The target is an antibiotic biosynthesis monooxygenase from Hyphomicrobiales.

Target sequence: MPLKPTETKPADSLYRVDRFVVPEIAREAFLQRLAVIRDFLAKQSGCLFNRIAESHREDGFITIMTIVEWSDRAAMENARTRAKAFYAETGFDPRAFMLEHGIDPEFGLFVDIRPRSAR

Starting minibinder: SLEELAEDLEELRREFESYGIDELMNRKIRRRLITRFGALMQEFKGYAAAGDNGAVRELRARFEKLRAAMSKVFDELDNN

The predicted pose of the binder on its target:
Amino acid sequence: MPLKPTETKPADSLYRVDRFVVPEIAREAFLQRLAVIRDFLAKQSGCLFNRIAESHREDGFITIMTIVEWSDRAAMENARTRAKAFYAETGFDPRAFMLEHGIDPEFGLFVDIRPRSAR
Amino acid sequence: SLEELAEDLEELRREFESYGIDELMNRKIRRRLITRFGALMQEFKGYAAAGDNGAVRELRARFEKLRAAMSKVFDELDNN
């Protein structure tokens, strides 16, 4: 009785899912920066999906999530390199910005997994 | 003074950056340090913009506590 294995194929999508705990006072400034990078990433080869989302927390903080789907690892790595160059050209330091505003990031990378039901 | 505190805050920010946020091992501690630093920086900027030196003693005290907490965490990272 053969069973099909569950496995990731080389061409499976990659998901960049980042979460940020943001003081509410920093919300607008942070969203402005996220919009700039969102527009930049949307133009990169292999960017299949790009969203910014918000969830409420206790008073004083919000959670912001960004999700970007890349067609493969090479596309994602090329875009990362170009984004770093873009930051350097525009004088933007994301780490300094987040520290200065008390923003706590959690970065995540996921590979698209298609769990298979038993036939 | 505000000028001395400004210099010390900038130095602490550079120290945070040198360790990298991702390299801190405990997420609760990281969040606590980051939010404390951000709050202190925003309050300092507000007083500095207003030219208000009345809060310098309180801001200095908070800075020293934060620096001590950071030093403890960095020592633990270097020893692990």

Every structure here is computed, and every verdict on binding is a prediction drawn from a modeled interface rather than a measurement.

Trial 1 makes the change Asp22Gly in the binder's second helix. The starting design has no reliable placement on the target, so none of its residues has known partners. The change is predicted to impair binding. The placement stays uncertain, and glycine's flexibility may weaken the helix.

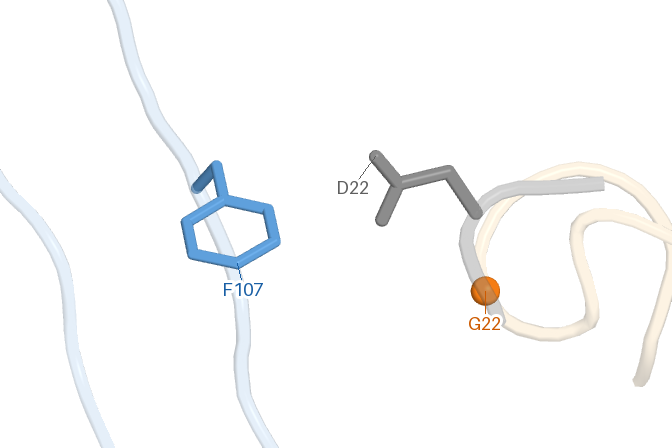
Asp22Gly near target Phe107, with the old side chain in gray, the new one in orange and target residues in blue. Dashes in these pictures mark polar contacts in a single prediction; the description keeps to bonds found in a majority of the models.

Trial 2 pairs Glu17Lys in the first helix with Gln42Lys in the third. This variant is expected to be a weaker binder. Both changes add positive charge, but without a dependable pose neither can be singled out.

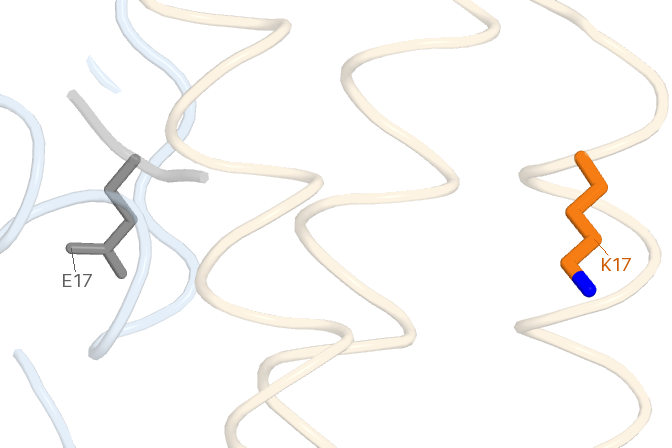
Glu17Lys, with the earlier binder superposed and no target residue close enough to show.

Trial 3 combines Arg30Asp and Lys45Ser, both in the third helix. The pair is inferior by the score. The helix loses positive charge, though the still unsettled model cannot show whether that is the cause.

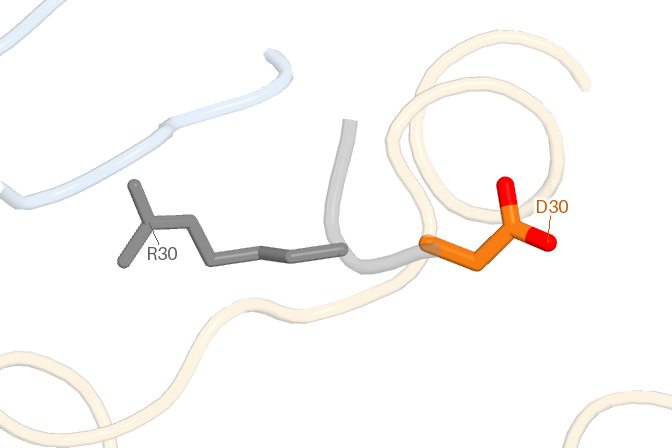
Arg30Asp, with the earlier binder superposed and no target residue in range.

Trial 4 tries Ile34Leu in the third helix. Binding is predicted to suffer. Leucine keeps the size and hydrophobicity while moving the branch point, and no trustworthy contacts explain the loss.

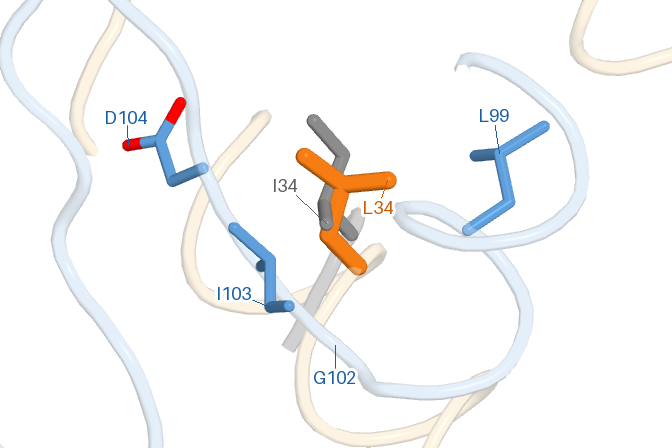
Ile34Leu beside target Leu99, Gly102, Ile103 and Asp104.

Trial 5 introduces Arg27Met, also in the third helix. A weaker binder is expected. The side chain stays long but loses its charge, and the pose remains unresolved.

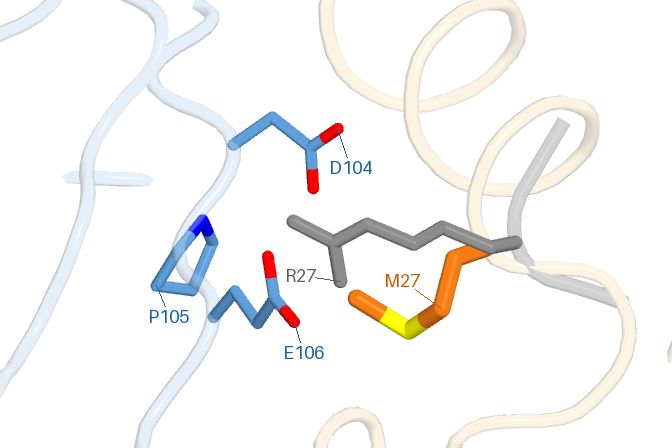
Arg27Met with target Asp104, Pro105 and Glu106.

Trial 6 enlarges an aromatic residue of the first helix through Phe16Trp. By the score, it is inferior to the start. The larger ring might crowd the binder's own helices, but the model is too uncertain to say.

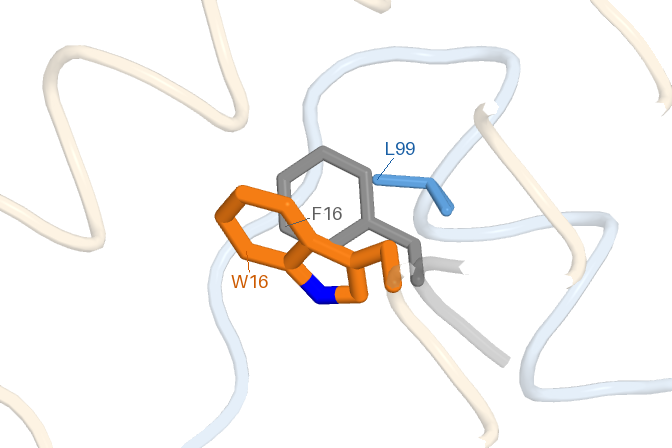
Phe16Trp near target Leu99.

Trial 7 joins Glu17Asp with Arg27Ala. Together they are predicted to impair binding. One shortens an acid and the other removes a base, and no firm pose emerges.

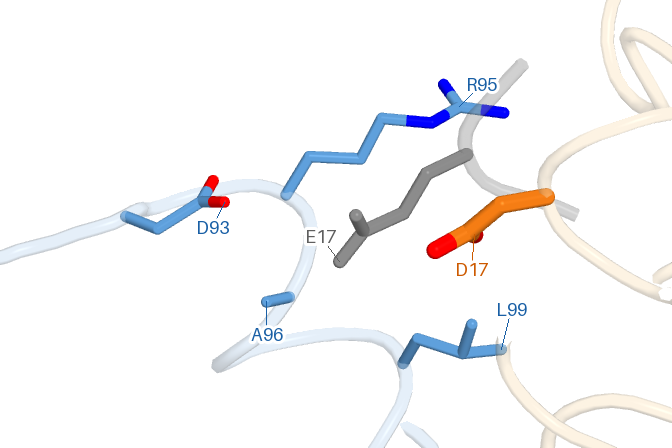
Glu17Asp with target Asp93, Arg95, Ala96 and Leu99.

Trial 8 takes Arg27Ala alone. It too is expected to be a weaker binder, again without a settled placement. Alanine and methionine both fall short here, which suggests that the arginine's charge or hydrogen bonding is useful.

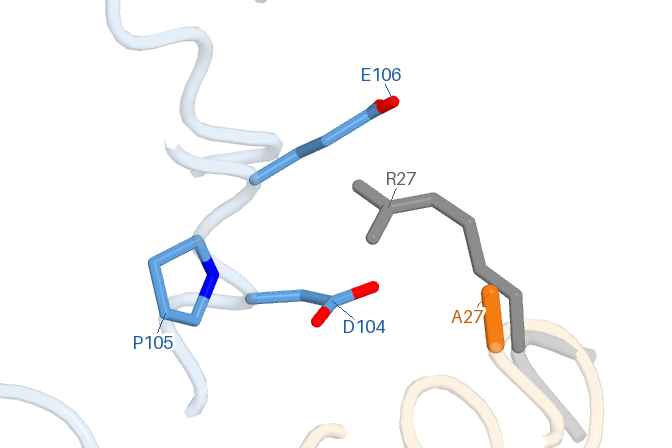
Arg27Ala with target Asp104, Pro105 and Glu106.

Trial 9 makes Lys45Arg in the third helix. The result is inferior by the score. The positive charge is conserved, and the uncertain pose offers no explanation.

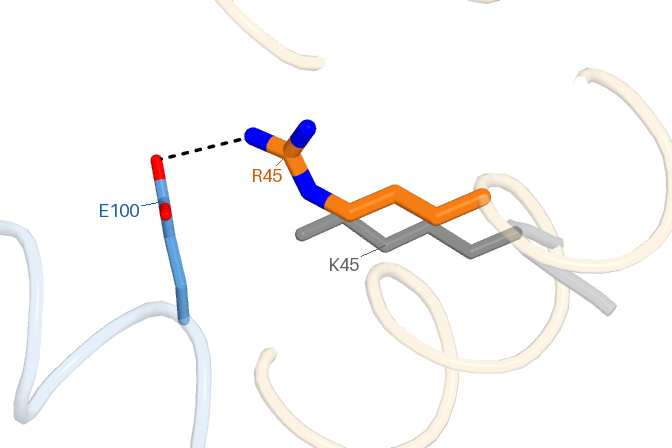
Lys45Arg beside target Glu100.

Trial 10 couples Glu17Phe with Arg27Ser. The combination is predicted to impair binding and yields no reliable pose. This fits the other losses of Arg27, although the new phenylalanine could also contribute.

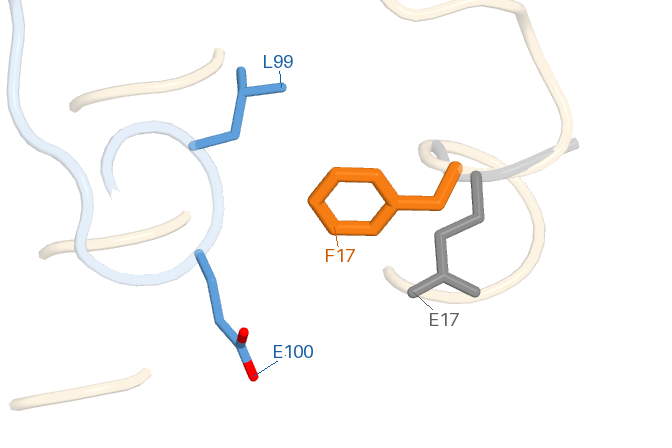
Glu17Phe near target Leu99 and Glu100, with the earlier binder superposed.

Trial 11 makes Glu4Ala, near the start of the first helix, where the glutamate has no assignable partners. The change is predicted to improve binding greatly, and this design becomes the running best. The binder now has a defined pose, yet Ala4 makes no consistent contact with the target. The benefit is presumably indirect, perhaps through alanine's preference for helices or the removal of a negative charge.

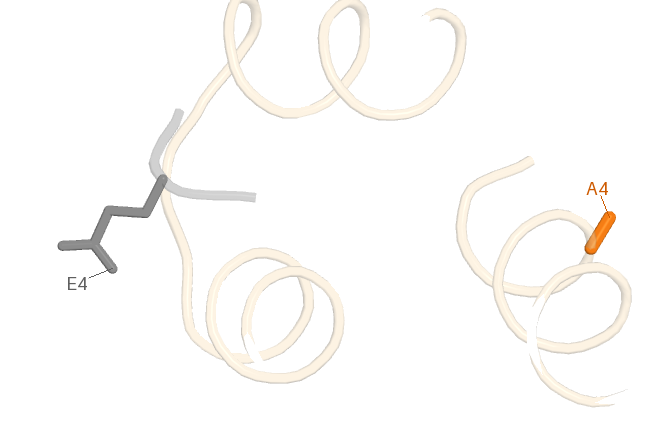
Glu4Ala, with the earlier binder superposed and no target residue near enough to draw.

Trial 12 tests Phe74Ala in the fourth helix, where the ring lies against target Arg95, Met98, Leu99 and Pro105. Predicted binding is essentially unchanged, and the running best stands. Of those partners, alanine keeps only Arg95. Binder Arg30 and Asp78 lose their salt bridges to target Asp104 and Arg16, respectively, and binder Leu77 leaves target Phe107. Meanwhile, binder Arg27 gains a hydrogen bond to the backbone of target Pro105 and packs against Glu106, which may offset the losses.

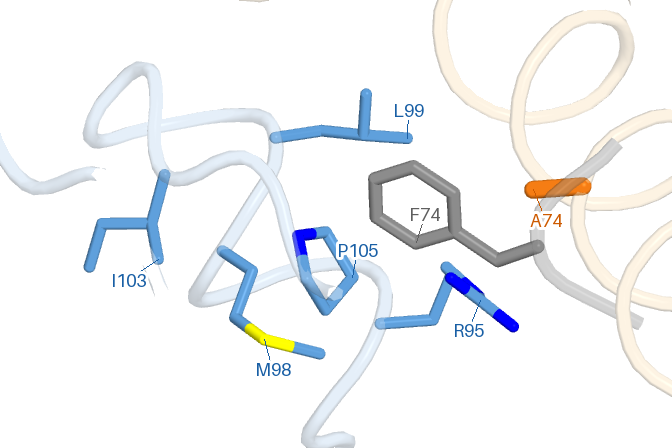
Phe74Ala among target Arg95, Met98, Leu99, Ile103 and Pro105.

Trial 13 makes Arg67Met in the fourth helix. The arginine rests on target Ala96, Leu99 and Glu100 and forms a salt bridge with Glu100. The variant is expected to be a stronger binder and becomes the running best, carrying Glu4Ala with it. Methionine keeps the same packing partners without the salt bridge. A flexible nonpolar chain probably suits the Ala96 and Leu99 surface better than a charged group that is costly to strip of water.

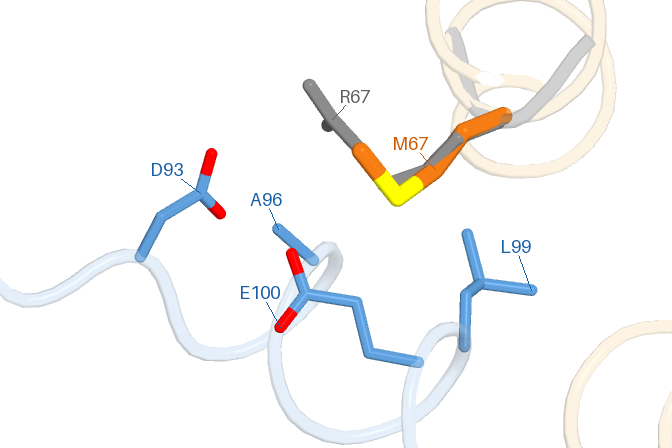
Arg67Met with target Asp93, Ala96, Leu99 and Glu100.

Trial 14 shortens a fourth-helix residue through Leu77Val, where the leucine touches target Phe107. The score puts it about level with the running best, and the change is not kept. Valine has no lasting contact with the target, so the packing against Phe107 appears to contribute little.

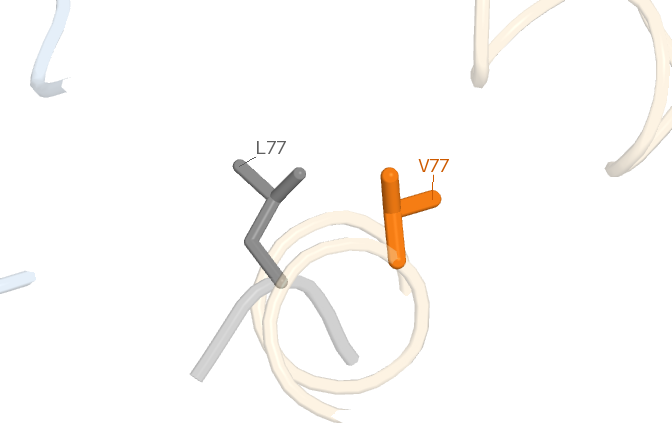
Leu77Val, with the earlier binder superposed and no target residue within drawing range.

Trial 15 tries Ile34Asn. In the running best, this isoleucine sits against target Leu99, Gly102 and Asp104, where a helix leads through a loop into a strand. The change is predicted to impair binding severely. Asparagine only grazes those residues and the neighboring Ile103 and Pro105. A polar amide likely cannot replace the close hydrophobic fit, and the earlier result with leucine, though from an uncertain pose, hints that shape matters too.

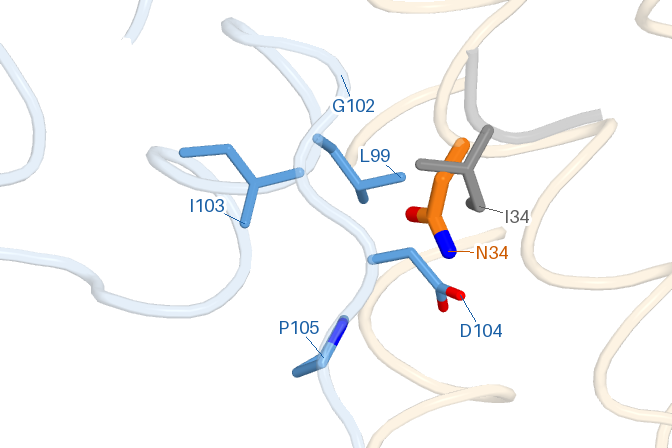
Ile34Asn with target Leu99, Gly102, Ile103, Asp104 and Pro105.

Trial 16 combines Met41Lys in the third helix with Phe74Tyr. The methionine leans on target Glu100, and the phenylalanine on Arg95, Met98, Leu99 and Pro105. This design is inferior to the running best by the score. Both new residues keep those partners, and Tyr74 adds a hydrogen bond to the backbone of target Ile103, but Lys41 forms no salt bridge with Glu100. Binder Ile34 also loses its contact with target Leu99. That loss may outweigh the new bond, though it cannot be assigned to either change alone.

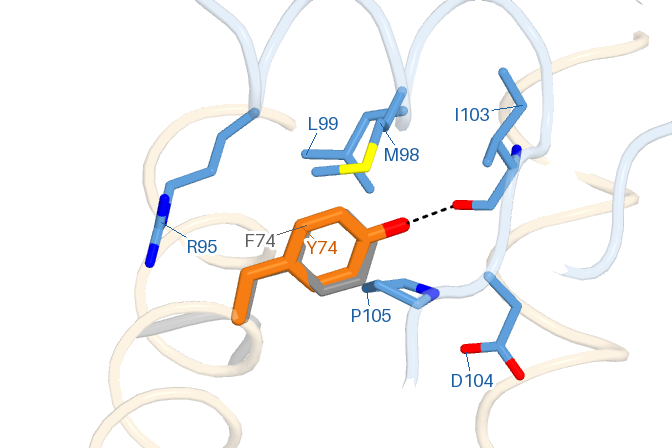
Phe74Tyr among target Arg95, Met98, Leu99, Ile103, Asp104 and Pro105.

Trial 17 pairs Asp22Ala with Ser71Ala in the fourth helix. The aspartate has no regular target partner, and the serine just brushes target Arg95 and Leu99. The pair is predicted to improve binding, and both changes enter the running best. Ala22 still has no partner and Ala71 keeps the same light touch, while a backbone hydrogen bond appears between binder Phe74 and target Arg95. Steadier helices could explain the gain, consistent with glycine's poor showing at position 22, but neither alanine is tested separately.

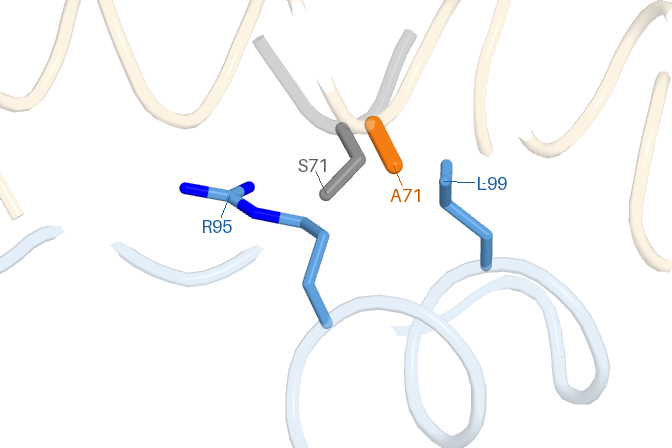
Ser71Ala beside target Arg95 and Leu99.

The best design overall carries Glu4Ala, Asp22Ala, Arg67Met and Ser71Ala. It has a confidently modeled interface and is expected to be a far stronger binder than the start.

Final minibinder: SLEALAEDLEELRREFESYGIAELMNRKIRRRLITRFGALMQEFKGYAAAGDNGAVRELRARFEKLMAAMAKVFDELDNN

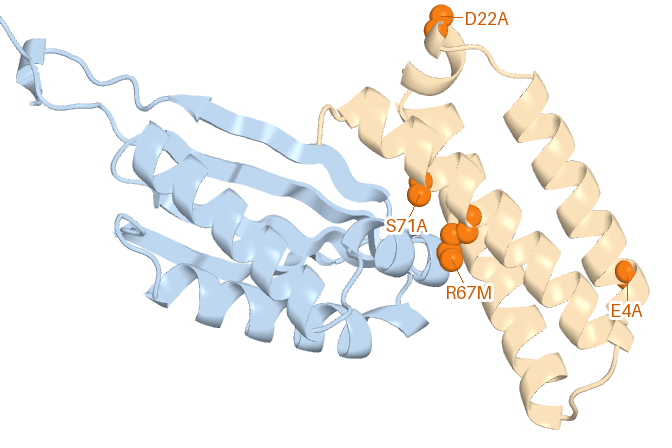
The whole final complex, with the target in pale blue, the binder in pale orange and the side chains that differ from the start as orange spheres.

Against this target, the predictions favor a binder whose third and fourth helices cover target Leu99 with nonpolar side chains, here Ile34, Phe37, Met67, Met70 and Phe74. Isoleucine at 34 has the strongest support, and methionine is preferred to arginine at 67 even at the cost of a salt bridge. Positions 74 and 77 each tolerate a smaller hydrophobic residue.

Around that patch, the model places complementary charges. Binder Arg27 and Arg31 pair with target Asp104, although Arg31 also lies near the like charge of target Arg57. Binder Lys45 pairs with target Glu100, and binder Asp75 and Asp78 with target Arg95. Binder Thr35, Met41 and Gln42 add packing against target Phe61, Glu100 and Ile25, respectively. Most of these positions are not tested singly, and the evidence for keeping Arg27 and Lys45 comes from trials with uncertain poses.

The predictions also favor alanine at 4, and at 22 and 71 together, where it makes little or no contact. They argue most strongly against a polar residue such as asparagine at 34, and also against glycine at 22, removing Arg27, and combining lysine at 41 with tyrosine at 74.